A leucine on one of the target's helices lay in the middle of this site, with a short stretch of β-strand running alongside. The target was thioredoxin domain-containing protein 17 from lice (Phthiraptera), and the binder was a 94-residue minibinder.

Target sequence: MVTEVHVDGYDALNELLHSLNPETKLVLYFAGQVNDKGENWCPDCQAAEPIVKEVLEECSKKNFTFIHVSVGSREEWKDPNCKFRTDERFKLTSVPTLIKFHSVERLNDIECQDKENIRMLFEDL

Starting binder: GRVKVLRIARSNKPLAERAADLRRRAESAYKMRIADGIMPMKIVRDENGELEGVELQFPEGTEVTESVIEETVRVVRSLFGDDMEYVELEEVDQ

Predicted starting complex, target first:
């Protein structure tokens, strides 16, 4: 079973990562903030969301934690001092981004819109 | 309305006594998917910043059965460690 957690912002993510069981297999999904209607200010995030959800639903026999991280508003994301861009663990240049944590494997914004890329990322989890 | 709050903590911690101070701070920055729902989760820390427990708030009117509690505790253990235990299910005003 895949455990799904949603986290709002850098500080909350950082604290969660410090509290998690160190043996937990983690995938981090970084995306723009959604409004009350479920609309993402980021078009690539809006396109990727149903695709990522579909692949997650295929993972009923897997056992990892999927963390959906909101990077905040478009204004917060565009700030060059945004901590998601500067933190050595993430070094984000685009959203959406998928990272297999404790691995060099990641998918950029375009790659997250292809089901086969996501399936390959999750294959050994 | 009245909602149900499930408290899960590391063994031997009276989480309910400490949660009040943490409630003052800010809105929950976490949500967790349980069954068909997503619900707010607060992470409760001690004075050293170490994890003591979590609080999960079920939507108003939710029937919180024993099986839902057991599933929730299992998920919390998988995230935060096997020493996480059920403490209480409290009904509170929102």
């Amino acid at each position: 079973m895949v455990t799904e957690v949603h986290v709002d912002g850098y500080d909350a993510l950082n604290e969660l990562l410090h509290s998690l069981n160190p043996e937990t297999k983690l995938v981090l999904y970084f995306a723009g903030q959604v409004n009350d209607k479920g609309e993402n200010w980021c078009p690539d995030c809006q396109a990727a969301e149903p695709i990522v959800k579909e692949v997650l639903e295929e993972c009923s026999k897997k056992n990892f934690t999927f963390i959906h991280v909101s990077v905040g508003s478009r204004e917060e994301w565009k700030d060059p001092n945004c901590k998601f861009r500067t933190d050595e663990r993430f070094k984000l240049t685009s959203v959406p981004t998928l990272i297999k944590f404790h691995s060099v494997e990641r998918l950029n914004d375009i790659e997250c819109q292809d089901k086969e890329n996501i399936r390959m990322l999750f294959e050994d989890l | 309305g009245r909602v149900k709050v499930l408290r899960i903590a590391r063994s031997n911690k009276p989480l309910a006594e400490r949660a009040a101070d943490l409630r003052r701070r800010a809105e929950s920055a976490y949500k967790m998917r349980i069954a068909d729902g997503i619900m707010p989760m607060k992470i409760v820390r001690d004075e050293n910043g170490e994890l003591e427990g979590v609080e999960l708030q079920f939507p108003e009117g939710t029937e919180v059965t024993e099986s839902v509690i057991e599933e929730t505790v299992r998920v919390v253990r998988s995230l935060f460690g096997d020493d996480m235990e059920y403490v209480e299910l409290e009904e509170v005003d929102q």

All structures and outcomes here came from computational prediction, and none was measured in a lab.

At the start, the binder's second strand paired with the target's strand, K31 with H6 and R33 with E4. Binder Y30 lay against target V7, A12 and that leucine, L16, while binder R45 reached E15 and S19. From the binder's second helix, L79 and F80 met the area around target L20. Each variant was built on the best design so far, the baseline, and compared with it.

With S28F, the binder's predicted hold on the target loosened sharply. S28 sat in a binder loop with no stable target contact, and the variant could not be placed reliably, so no contacts were available to explain the loss.

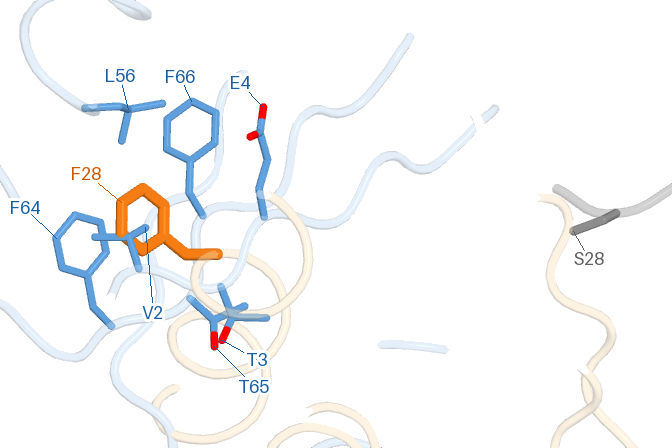
S28F laid onto the earlier design's pose near target V2, T3, E4 and T65, with the old side chain gray, the new one orange and target residues blue. Each close-up shows one of several predicted models, with close polar atoms joined by dashes; the text follows the consensus of the predictions, so the two can differ.

With A29R+R33N, predicted binding held about steady. R29 kept its loop's backbone hydrogen bond to target D8 and added contact with A12. N33 still paired with and rested against target E4, although its salt bridge was gone, as was the one from binder R45 to target E15. Gains and losses may have cancelled, and the baseline stayed.

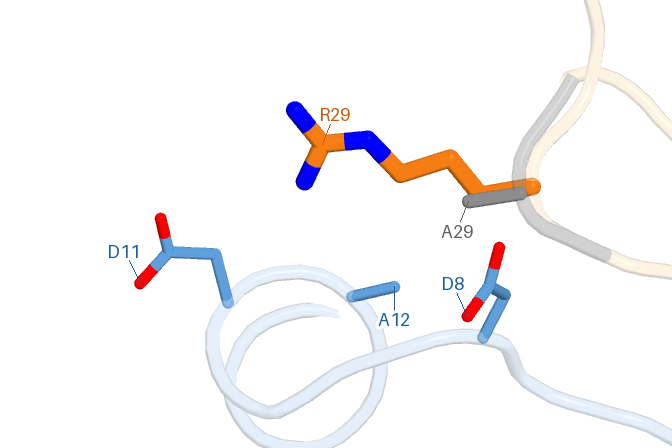
A29R beside target D8, D11 and A12.

Compared with the baseline, M32A+P40L produced tighter predicted binding, and both substitutions were carried forward. On the pairing strand, M32 had only grazed target E4, whereas A32 settled against V5, which binder Y30 now also reached. Position 40, on the third strand, had no lasting contact either way. A smaller side chain may have let the strands sit closer, though the A29 backbone bond to target D8 was lost and neither substitution was tested alone.

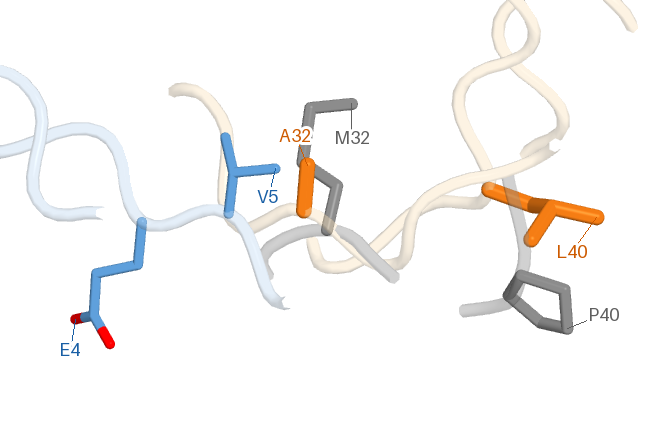
M32A+P40L, with target E4 and V5.

A35S came out worse than the baseline in the prediction and was dropped. The loop alanine had brushed target M1, and serine made no steady contact. Binder Y30, I43 and L79 actually gained interactions, so the contacts did not explain the decline well.

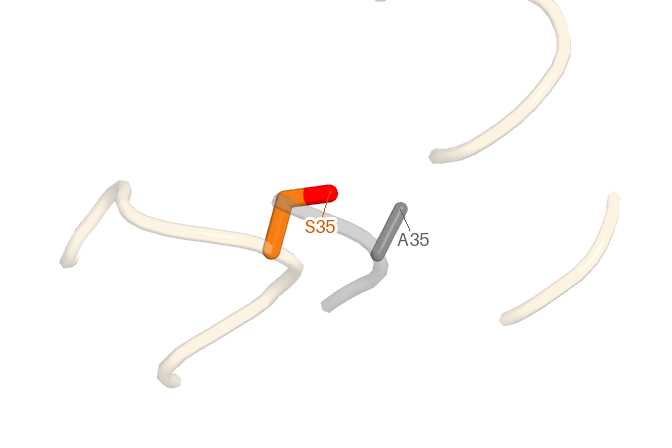
A35S, with no target residue close enough to draw.

Once L79E was introduced, the modelled interaction weakened. The helix leucine had nestled against target L20 and T65. Glutamate kept the backbone bond to N21 and hydrogen-bonded to T65, but gave up the nonpolar contact. A charge beside L20 probably cost more in lost hydration than the new bond repaid, and leucine stayed.

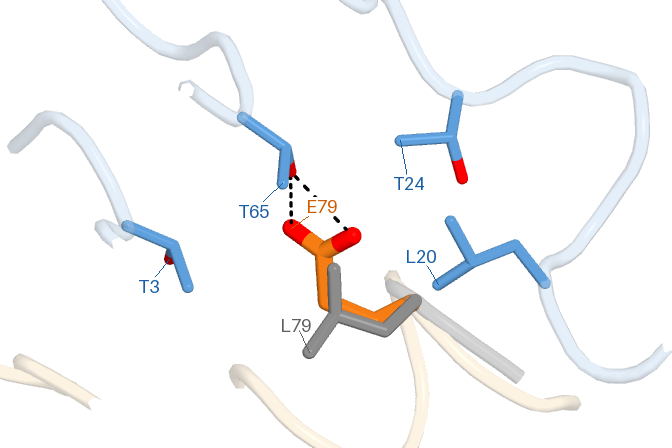
L79E among target T3, L20, T24 and T65.

With R33Y+I34A, the predicted hold loosened, and neither was kept. Y33 leaned on target H6, abandoning the backbone bond, side-chain contact and salt bridge that arginine had made with E4. A34 lost isoleucine's faint touch on T3, and binder Y30 came off V5. This end of the strand pairing seemed to fray, though either substitution could have contributed.

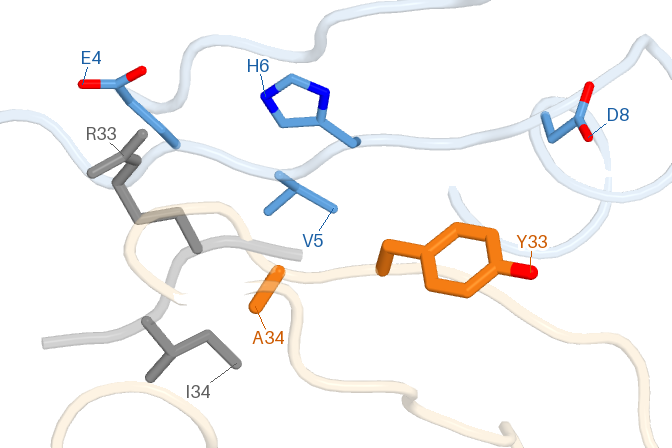
R33Y+I34A near target E4, V5, H6 and D8, with the old binder laid onto the new pose.

With R33K+R77K, computed binding was essentially unchanged, so the baseline stood. Like asparagine earlier, K33 kept the backbone bond and side-chain contact with target E4 without a salt bridge, suggesting that the ion pair was dispensable. K77, on the second helix, just skimmed target N21, where arginine had made no regular contact.

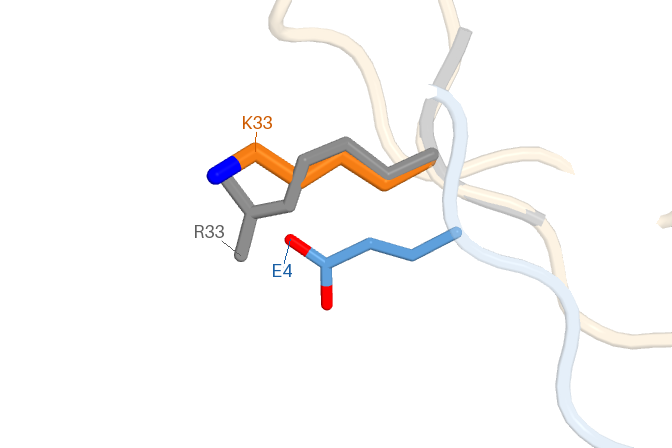
R33K next to target E4.

Against the baseline, G37N+S78T gave tighter predicted binding, and both were adopted. Position 37, on the third strand, stayed clear of the target, and T78 made the same backbone hydrogen bond to target T24 as serine had. The contacts offered no explanation. Replacing a flexible glycine might have steadied the binder, but that was not tested separately.

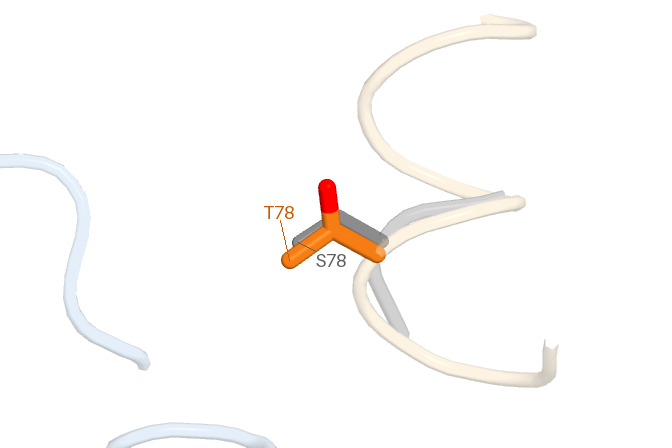
S78T, with no target residue within drawing range.

I34S+L79Y fared far worse than the baseline in the prediction and was discarded. I34 had only brushed target T3, while L79 had contacted L20 and T65 and bonded through its backbone to N21 and T24. No trustworthy complex emerged, so crowding by the tyrosine and loss of a strand-stabilizing isoleucine both remained guesses.

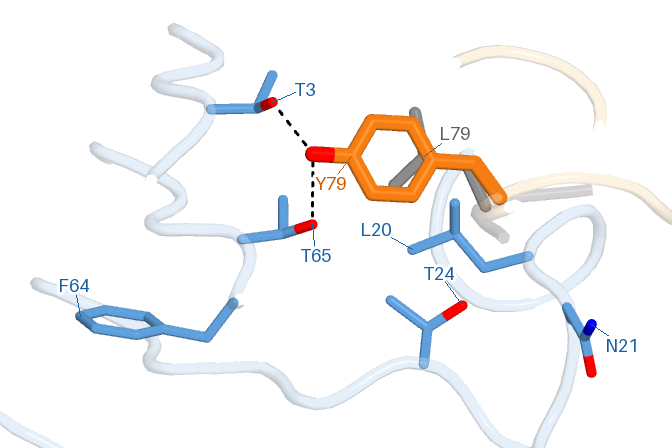
L79Y with target T3, L20, N21, T24, F64 and T65.

Once R33M was introduced, the predicted interaction weakened greatly, and arginine stayed. Methionine preserved the backbone bond to target E4 but lost both the salt bridge and the side-chain contact. Binder Y30 and A32 also left V5, and D36 left M1. Since lysine and asparagine had been tolerated in their paired variants, the likely need was a polar side chain that stayed against this glutamate.

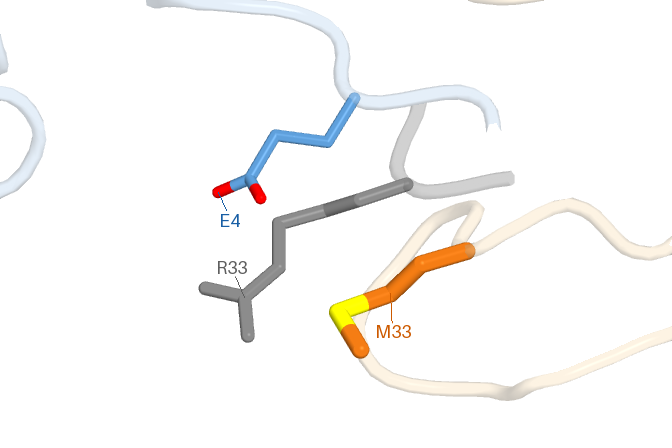
R33M next to target E4.

With R45S+L79F, the modelled hold slackened, and the pair was set aside. On the third strand, R45 had hydrogen-bonded to target S19 and the E15 backbone, and the short serine reached neither. F79 retained leucine's contacts and added V5. That pointed toward the missing arginine as the cost, although no variant isolated it.

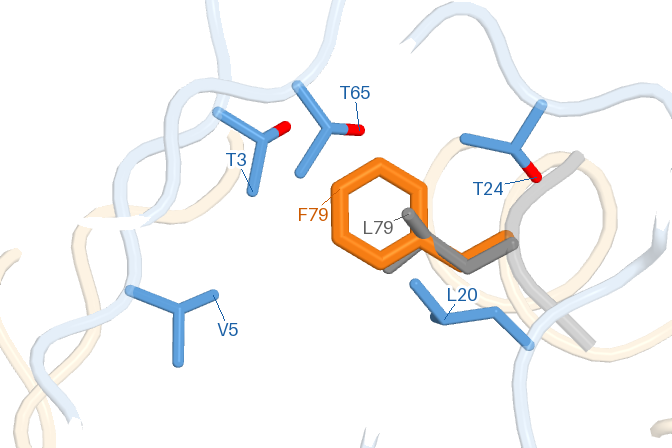
L79F among target T3, V5, L20, T24 and T65.

With I38E, predicted binding improved, and this became the baseline. Neither residue at this third-strand position made steady contact with the target. The benefit was presumably indirect, perhaps through the binder's own surface or conformation.

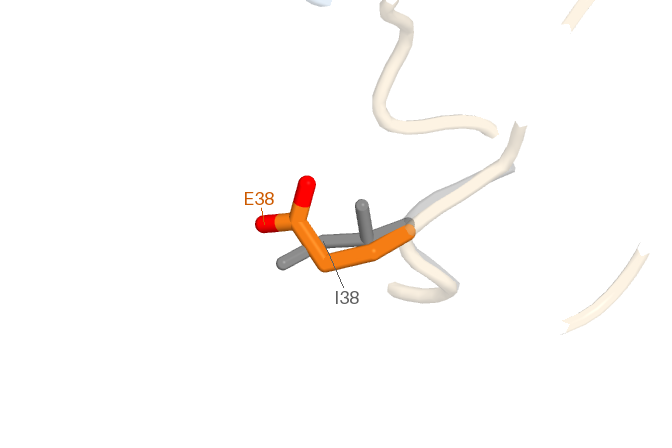
I38E, with no target residue near enough to show.

Relative to the baseline, K31R produced roughly equivalent predicted binding and was not retained. Both residues paired backbone to backbone with target H6 and lay against it. Arginine added another hydrogen bond to H6, which may have been worth little in competition with water.

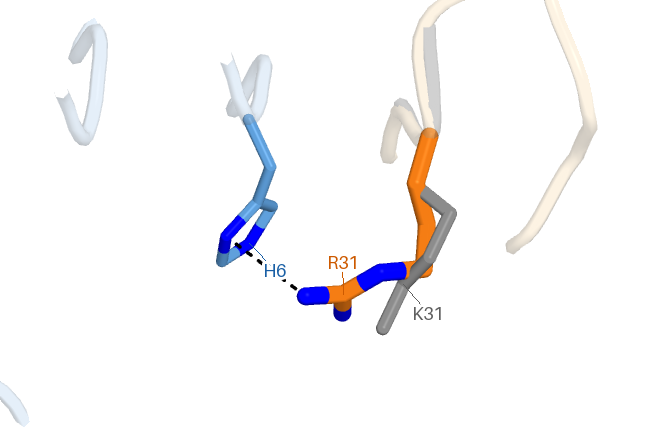
K31R alongside target H6.

F80Y was predicted to bind far more weakly than the baseline and was rejected. The helix phenylalanine had covered target S19 and L20. Tyrosine kept those contacts and hydrogen-bonded to the L16 backbone, but the binder shifted. R33 took over from K31 in pairing with target H6, and Y30 moved toward E15, losing V5 and its bond to A12. Accommodating a single hydroxyl apparently threw the strands out of register.

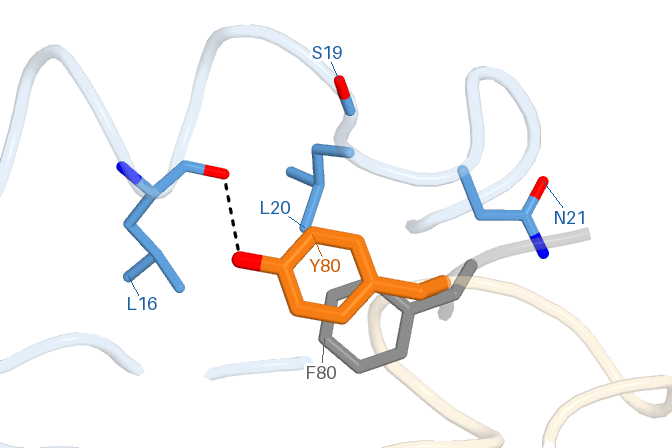
F80Y near target L16, S19, L20 and N21.

Once F80Q was introduced, the modelled interaction also weakened steeply, so phenylalanine remained. Glutamine touched and hydrogen-bonded to target S19 but lost L20, and the same slip of the strands followed. With two differently shaped polar groups giving one result, a purely nonpolar side chain here seemed to keep the binder aligned.

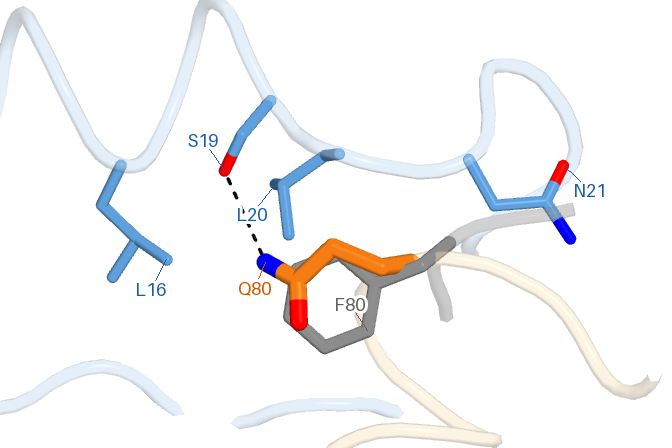
F80Q near target L16, S19, L20 and N21.

With L79T, the predicted hold was about the same, and the baseline was kept. Threonine retained the backbone bond to target N21 while giving up leucine's contacts with T3, L20 and T65, and binder E71 picked up M1. Those leucine contacts therefore looked optional, which suggested that the earlier trouble with glutamate came from its charge.

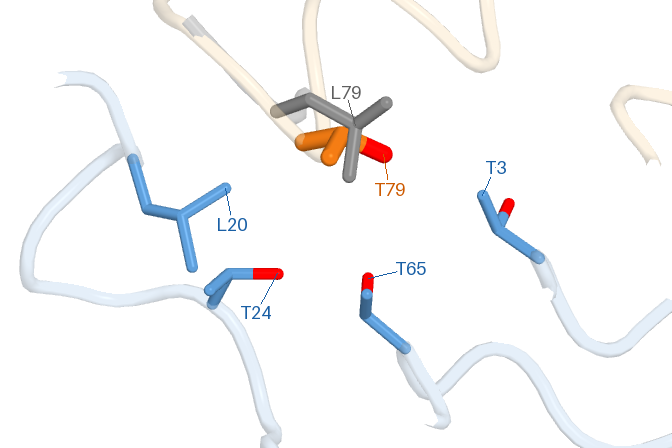
L79T among target T3, L20, T24 and T65.

With S28F, now on the updated baseline, predicted binding improved, and the substitution was kept. Serine had only skimmed target E15, whereas the ring spread over D11, A12 and E15 on the helix. Binder Y30 gained a hydrogen bond to the L16 backbone and I43 met L16 and S19, although A32 left V5 and R45 lost its bond to the E15 backbone. The same substitution had done badly in the starting design, so its value apparently depended on the intervening changes, though which ones was unclear.

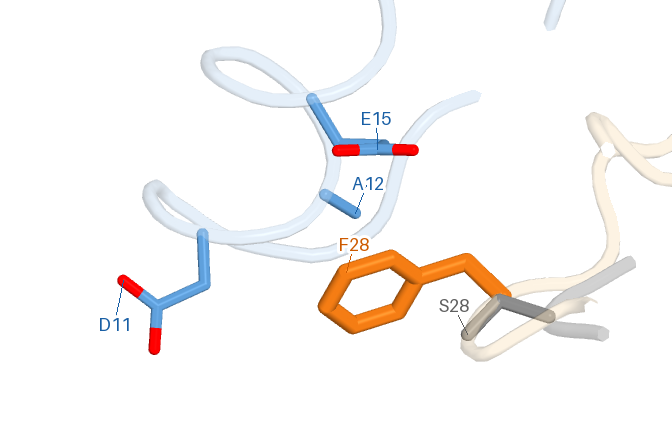
S28F against target D11, A12 and E15.

That variant was the best overall, carrying S28F+M32A+G37N+I38E+P40L+S78T. It had a confidently modelled interface and far better predicted binding than the start.

Final binder: GRVKVLRIARSNKPLAERAADLRRRAEFAYKARIADNEMLMKIVRDENGELEGVELQFPEGTEVTESVIEETVRVVRTLFGDDMEYVELEEVDQ

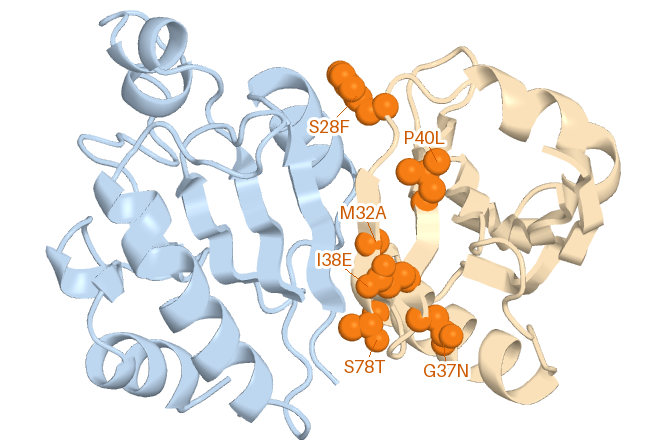
The final complex, with the target pale blue, the binder pale orange and side chains that differ from the start as orange spheres.

Overall, the predictions favored a binder that paired in register with the target's strand while covering the neighboring helix. Positions 31 and 33 supplied backbone bonds to target H6 and E4, with lysine or arginine suiting 31 and a polar side chain, here arginine, suiting 33. Binder Y30, never substituted, spanned target V5, V7, A12 and L16, supported by I43 on the helix and the long reach of R45 to E15 and S19. Position 80 wanted a nonpolar ring over S19 and L20, while 79 accepted leucine or threonine with its backbone bonded to N21. A phenylalanine at 28 helped only in the later background. The predictions argued against polar groups at 80, glutamate at 79, methionine at 33 and serine at 35, and an extra hydrogen bond was no guarantee of a better design.